The target is a response regulatory domain-containing protein from Pseudomonadota.

Target sequence: MTRILYVDDEADIREVAQMSLELDPAFEVRTCASGAEGIAEASAWRPDLILLDVMMPGMDGPTTFTRLQEQSETAAIPVVFITARTQAQDVASFHALGARGVIAKPFDPMTLTAQVRDLLNG

Starting nanobody, numbered sequentially along the chain: EVQLLESGGGLVQPGGSLRLSCAASGFTFSGVFDYWVRQAPGKGPEWVSTILASSGKKYYADSVKGRFTISRDNSKNTLYLQMNSLRAEDTAVYYCAKILKRRGHRPRLYRGQGTLVTVSS

Predicted structure:
Amino acid sequence: MTRILYVDDEADIREVAQMSLELDPAFEVRTCASGAEGIAEASAWRPDLILLDVMMPGMDGPTTFTRLQEQSETAAIPVVFITARTQAQDVASFHALGARGVIAKPFDPMTLTAQVRDLLNG
Amino acid sequence: EVQLLESGGGLVQPGGSLRLSCAASGFTFSGVFDYWVRQAPGKGPEWVSTILASSGKKYYADSVKGRFTISRDNSKNTLYLQMNSLRAEDTAVYYCAKILKRRGHRPRLYRGQGTLVTVSS
Repeated sequence: MTRILYVDDEADIREVAQMSLELDPAFEVRTCASGAEGIAEASAWRPDLILLDVMMPGMDGPTTFTRLQEQSETAAIPVVFITARTQAQDVASFHALGARGVIAKPFDPMTLTAQVRDLLNG
Repeated sequence: EVQLLESGGGLVQPGGSLRLSCAASGFTFSGVFDYWVRQAPGKGPEWVSTILASSGKKYYADSVKGRFTISRDNSKNTLYLQMNSLRAEDTAVYYCAKILKRRGHRPRLYRGQGTLVTVSS
């Protein structure tokens, strides 16, 4: 089972993401509503990949990512940003932080699992 | 058995309108979310629009935003896609799809047989 952690402050988007990802029987999915919850869950559950929303109140995605990199138990976990901010300069900044990739919001519910598999394998 | 049946496709001139319907049957719980996908000749599937069962929020691909409207009538168990300002590029077979979850089970994807929309002068 591949463990996927999805972090997003919007409950309806968390529901879509979880249901879409769970279509793949090899995925085990958990969701968190904030950056702080995401960091705690990443430490406890040790996911194989974190899908991380950029625009969150309080602790945003980039800050959450930096905090994950500062902890030895989570620093190696690959992070993919999920974001409506997909202009070239935004994408370049996410890669400069060390993100594994970027997935556009709104994402396609039929292809989200394939996108995640490609990023895990690539 | 879950069954999805699309209807409302046809031939229409550029700038015209069509309303697609998707009648659903064979399940005892509300869908988690519903969506439309289309497949143009010789191309792969393209997501068009989603409506969330929990909030009623609607999302659209950029290629259709402002022209298409997704809606749902729960009393008729029917999903709709209103398509306005149609363009030749909208020619495709349109499929409705649902992701449904029973408690204690993984979600499952259901898709109808599709309905053809042809936009041609």

All structures and binding outcomes here are computed predictions, not measurements.

## Variant 1: P107E

The binder's P107, in CDR3, rests against M19 and E22 on a target helix. After P107E, the predicted affinity for the target is far lower, and the starting design remains the running best. No reliable bound structure emerges. Glutamate may be repelled by the target's E22, and the loop may also need proline's rigidity.

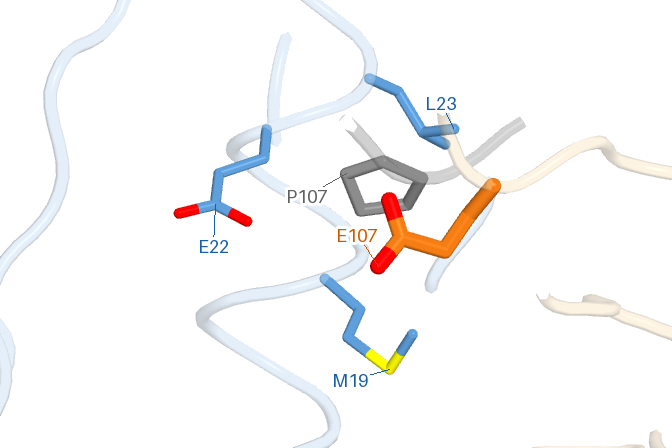
P107E beside target M19, E22 and L23, with the old side chain in gray, the new one in orange and the target's residues in blue. Throughout, dashed lines are the polar contacts of just the one model drawn; the description keeps to bonds found in a majority of the models.

## Variant 2: K101V

In the same binder loop, K101 lies along target M19 and forms a salt bridge with target E22. For the K101V variant, we expect binding to be much weaker than the running best's, and lysine stays. The binder cannot be placed with confidence. Valine has neither the charge nor the reach to pair with E22, which probably explains the loss.

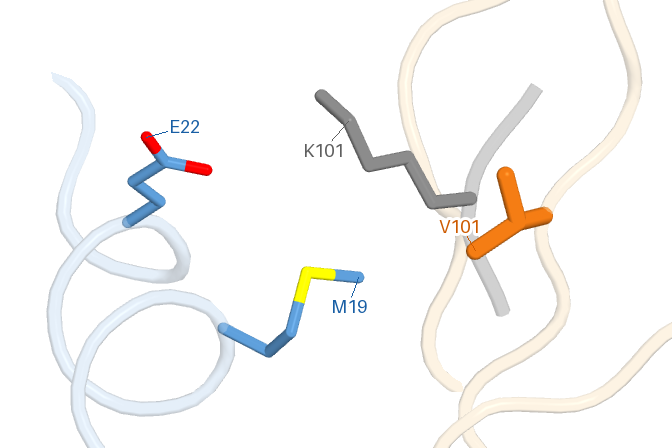
K101V near target M19 and E22, with the variant laid onto the earlier design's pose.

## Variant 3: S54R/Y59W

In the binder's CDR2, S54 only grazes target D12, while Y59 sits against target I13 and P106. Following S54R/Y59W, the binder is predicted to bind more strongly, and both changes enter the running best.

R54 makes a salt bridge with target E15, and W59 keeps the tyrosine's partners while reaching target F107. Charge pairing and a broader ring are both plausible gains, but their contributions cannot be separated here.

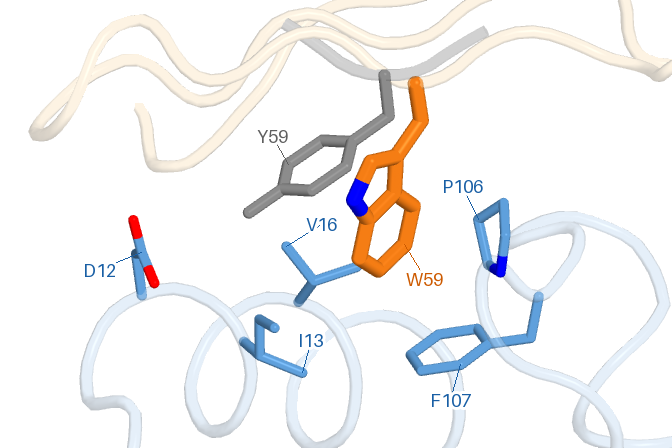
Y59W among target D12, I13, V16, P106 and F107.

## Variant 4: W59E

The binder's new W59 spans target I13, P106 and F107. After W59E, the computed affinity is about the same, so the running best keeps tryptophan.

Of those partners, E59 retains only P106. Elsewhere, binder L109 gains contact with target M110 as binder P45 loses it. A large ring seems dispensable at position 59, although the contacts do not show why giving it up costs so little.

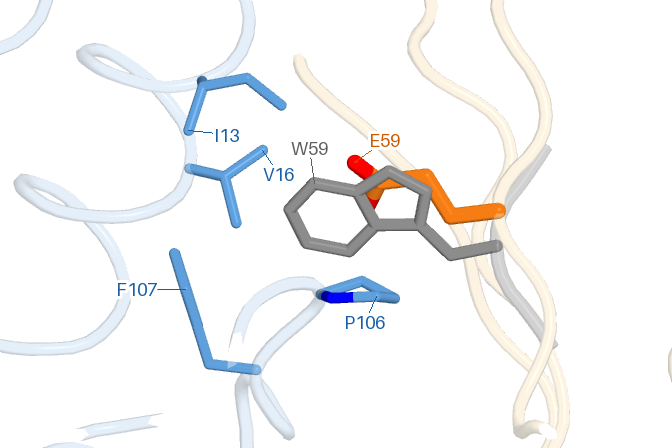
W59E with target I13, V16, P106 and F107.

## Variant 5: P107L

A nonpolar side chain now replaces binder P107, the neighbor of target M19 and E22. For the P107L variant, binding is expected to be far weaker than the running best's, and the change is dropped.

L107 meets target E15 and M19, and the binder shifts position. Its V32 gains target D12 and its F33 and T50 gain target P106, but its Y35 and V37 leave target M110. Since an uncharged replacement also fares badly, proline's shape or its restraint of the backbone probably matters.

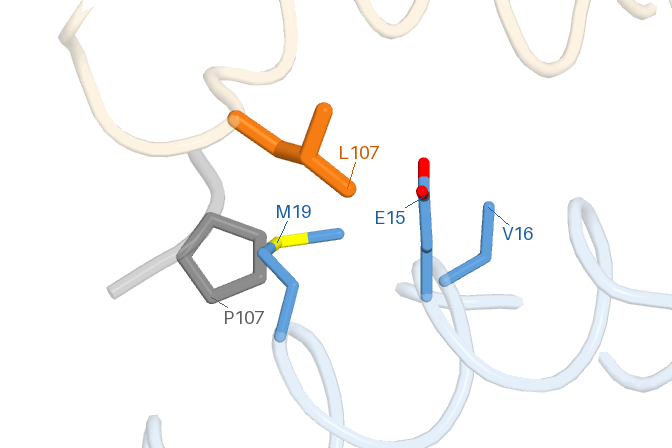
P107L near target E15, V16 and M19, with the old binder laid onto the new pose.

## Variant 6: V32L

The binder's V32, in CDR1, touches target E15 and M19. Following V32L, the binder is modelled to bind about as strongly as before, and valine is retained. L32 contacts E15 but not M19, and binder P45 parts from target M110. These lost contacts appear to contribute little.

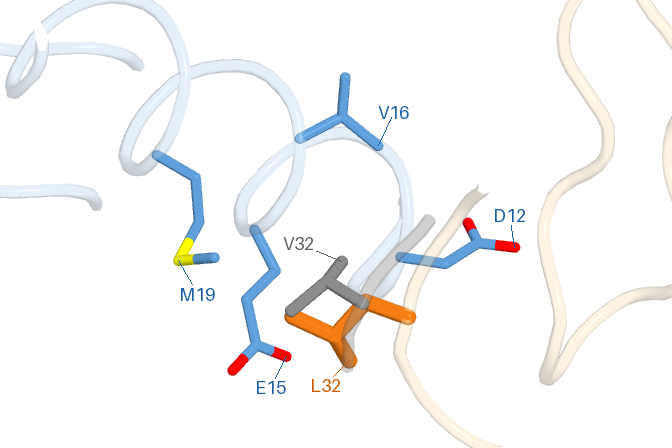
V32L alongside target D12, E15, V16 and M19.

## Variant 7: I99L

In CDR3, binder I99 lies against the hydrophobic target residues M19 and L23. After I99L, the predicted affinity is higher, and this variant becomes the running best.

L99 has the same partners, while binder R106 loses its packing against target E22 and its hydrogen bond to the backbone of target D24. The contacts alone do not explain the gain. Leucine branches farther from the backbone than isoleucine and may fit the helix surface more comfortably.

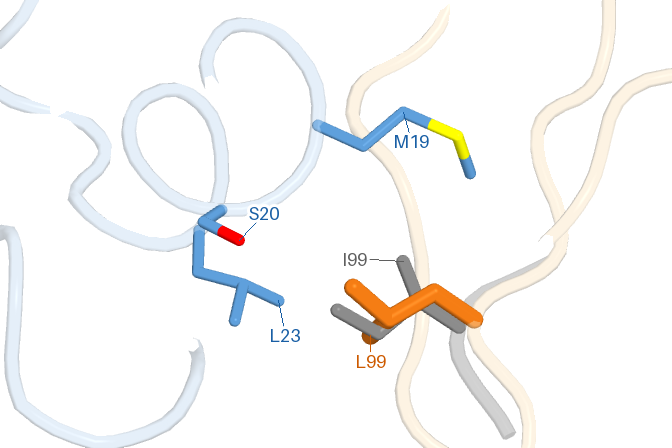
I99L facing target M19, S20 and L23.

## Variant 8: F33Y

The binder's F33, in CDR1, occupies a nonpolar patch formed by target V16, M19 and P109. For the F33Y variant, we expect weaker binding than the running best's, so it is set aside.

Y33 touches target E15 and hydrogen-bonds to it, keeping V16 and M19 but losing P109, which binder Y35 picks up. The new bond apparently does not repay the cost of fitting a larger, more polar side chain into this patch.

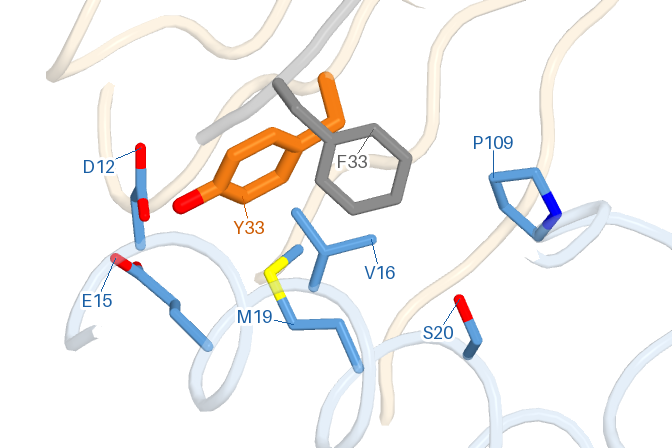
F33Y amid target D12, E15, V16, M19, S20 and P109.

## Variant 9: F33M

Here a flexible chain replaces the ring of binder F33 against target V16, M19 and P109. Following F33M, the binder is predicted to bind more weakly, and the running best is unchanged.

M33 holds only V16. Binder K57 gains target D12, but binder W47 and W59 both lose target P106. Hydrophobicity alone seems insufficient, perhaps because methionine offers a less definite shape and loses more freedom on binding.

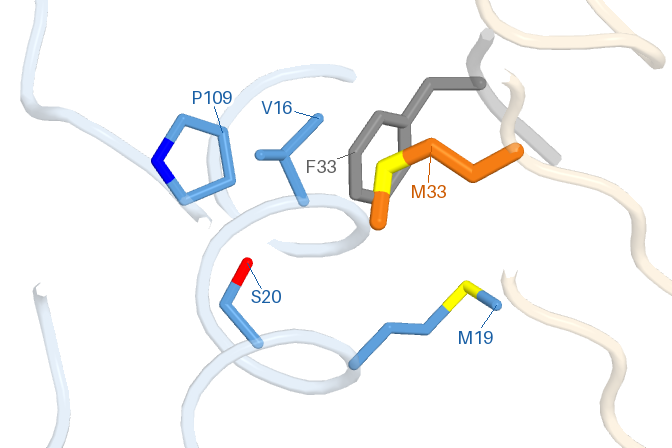
F33M with target V16, M19, S20 and P109.

## Variant 10: V32Y/T50R

In the running best, V32 contacts target M19, and T50 in CDR2 just brushes target P109. After V32Y/T50R, the modelled affinity is much lower, and neither change is kept.

Y32 lies against target E15 and M19, and R50 hydrogen-bonds to the backbone of target F107. Meanwhile binder F33, P45 and W59 lose target M19, M110 and F107, respectively. The added bulk may disturb neighboring packing, but either change, or both, could be responsible.

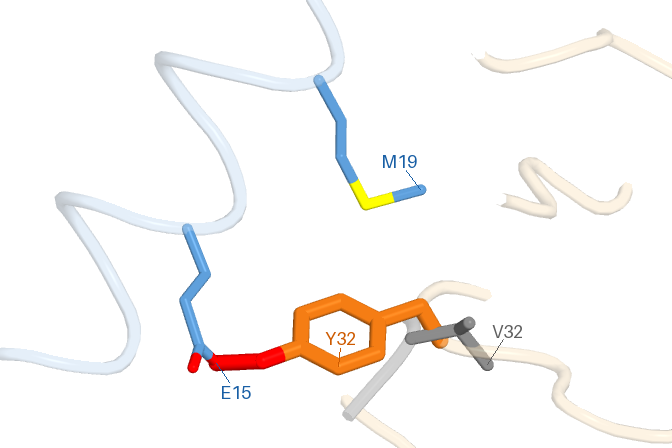
V32Y next to target E15 and M19.

## Variant 11: P107K

This change puts a positive charge where binder P107 meets target M19 and E22. For the P107K variant, expected binding falls far below the running best's, and proline stays.

No dependable binding geometry is found, even though lysine could in principle pair with E22. With acidic, nonpolar and basic replacements all disfavored, the likeliest common cause is the loss of the proline ring itself.

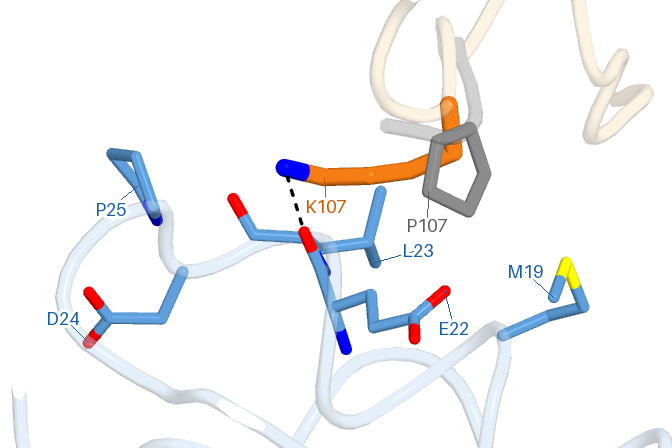
P107K near target M19, E22, L23, D24 and P25.

## Variant 12: K101Y

Binder K101 still forms its salt bridge with target E22. Following K101Y, the binder is computed to bind far more weakly, and the change is discarded. The model gives no trustworthy complex. Tyrosine is longer than valine and can donate a hydrogen bond, yet both lack the positive charge that this position probably needs.

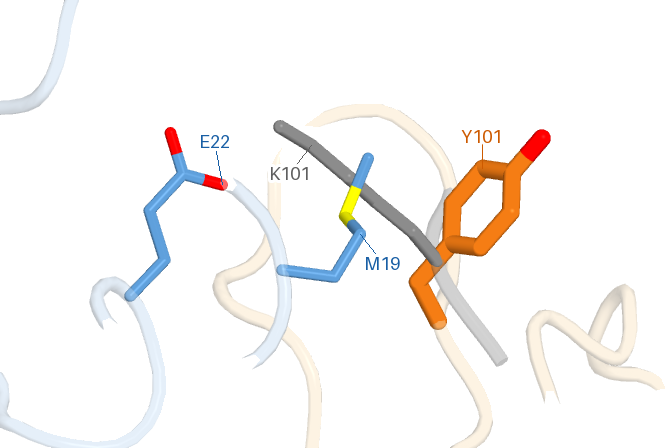
K101Y beside target M19 and E22.

## Variant 13: F33V

A small branched side chain replaces binder F33 at target V16, M19 and P109. After F33V, the predicted affinity is higher, making this the running best.

V33 keeps V16 and M19 and gives up P109. In the binder's CDR2, L52 gains target E15, R54 adds a salt bridge to target D12, and K57 trades its bridge to target E10 for contact with D12, while W59 loses target F107. Valine is more compact than phenylalanine, tyrosine or methionine, and may let CDR2 settle against the acidic part of the helix.

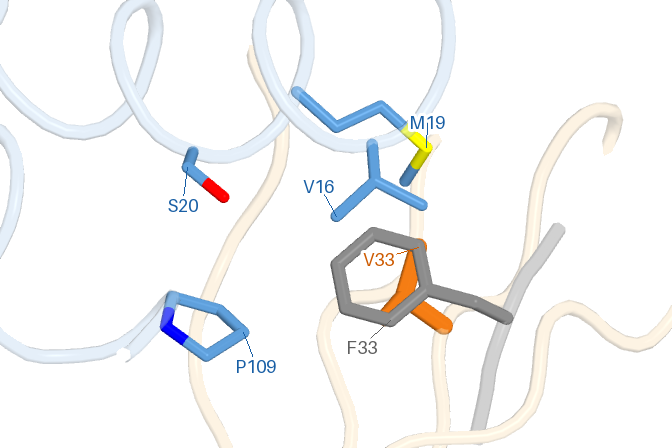
F33V facing target V16, M19, S20 and P109.

## Variant 14: Y35L

The binder's Y35, in CDR1, leans on P109 and M110 in a target loop. For the Y35L variant, we expect binding to be stronger than the running best's, and the change is carried forward.

L35 keeps both partners. Binder T50 now packs against target P109, while binder V37 loses target M110. A smaller, wholly nonpolar side chain plausibly suits this proline and methionine surface better and lets T50 approach.

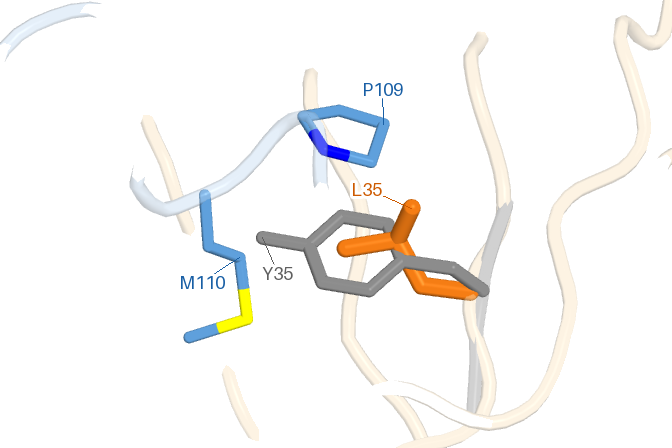
Y35L against target P109 and M110.

## Variant 15: V32I/R108H

Binder V32 now only skims target M19, and binder R108, in CDR3, has similarly faint contact with target L23. Following V32I/R108H, the binder is predicted to bind about as strongly as before, and neither change is adopted.

Both new side chains remain marginal to the interface, though binder P107 gains target L23. The two positions probably matter little here, unless their effects cancel.

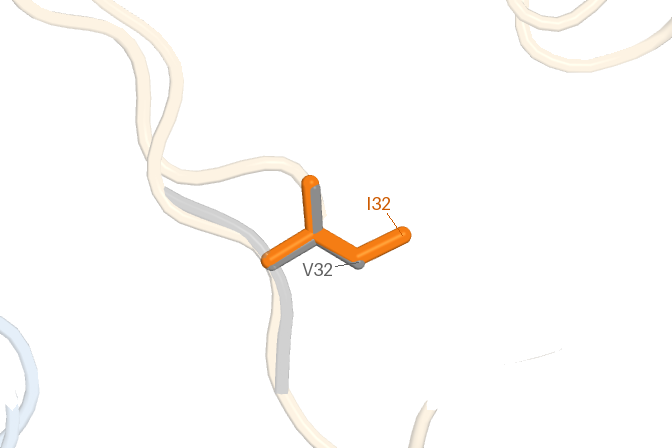
V32I, with no target residue close enough to be drawn.

## Variant 16: W59K

Binder W59 now covers target D12, I13, V16 and P106. After W59K, the computed affinity is far lower, and tryptophan stays.

K59 makes only glancing contact with I13. Binder T50 and L52 lose target P109 and E15, respectively, although binder V37 regains target M110 and binder K57 its bridge to target E10. Lost packing may not be the whole reason, since glutamate is tolerated here in an earlier design. The ring may matter more in its present surroundings, or a positive charge may sit poorly near binder K57.

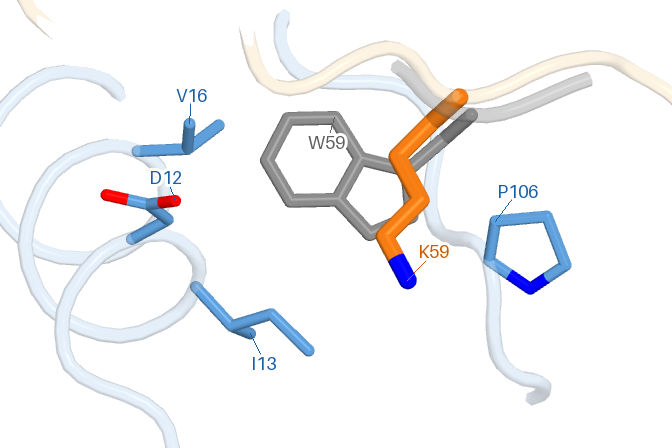
W59K among target D12, I13, V16 and P106.

## The resulting design

The best design overall is variant 14, which carries F33V/Y35L/S54R/Y59W/I99L. It has a confidently modelled interface and is predicted to bind far more strongly than the starting nanobody.

Final sequence: EVQLLESGGGLVQPGGSLRLSCAASGFTFSGVVDLWVRQAPGKGPEWVSTILARSGKKWYADSVKGRFTISRDNSKNTLYLQMNSLRAEDTAVYYCAKLLKRRGHRPRLYRGQGTLVTVSS

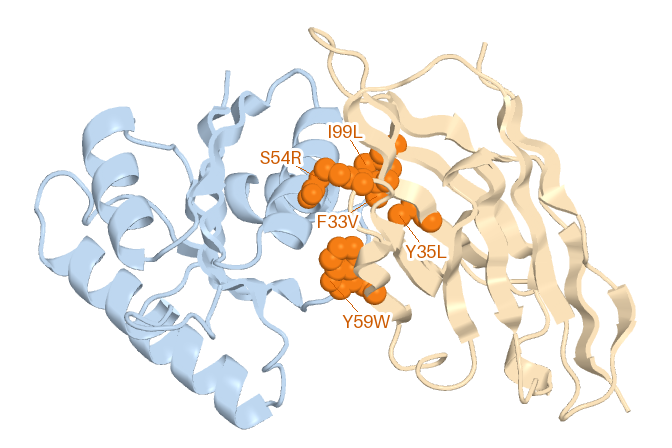
The whole final complex, with the target in pale blue, the binder in pale orange and the side chains that differ from the start as orange spheres.

## What the target asks of a binder

The predictions favor positive charges placed opposite the target helix's acidic residues: binder R54 with target D12 and E15, and binder K101 with target E22. In the binder's CDR3 they also favor proline at 107, next to R106, which hydrogen-bonds to the target backbone at E22, D24 and F27.

On the nonpolar surfaces, they favor compact aliphatic side chains: binder V33 on target V16 and M19, binder L99 on target M19 and L23, and binder L35 on target P109 and M110. The binder's framework W47, never varied, covers target P106, D108 and P109, while its W59 spans the helix and target P106.

The predictions argue against replacing binder P107, removing the charge of K101, placing tyrosine or methionine at 33 or lysine at 59, and combining V32Y with T50R. Conservative changes at binder position 32 appear to offer little. A new hydrogen bond does not by itself bring a predicted gain, and the fit of the surrounding side chains seems to count for more.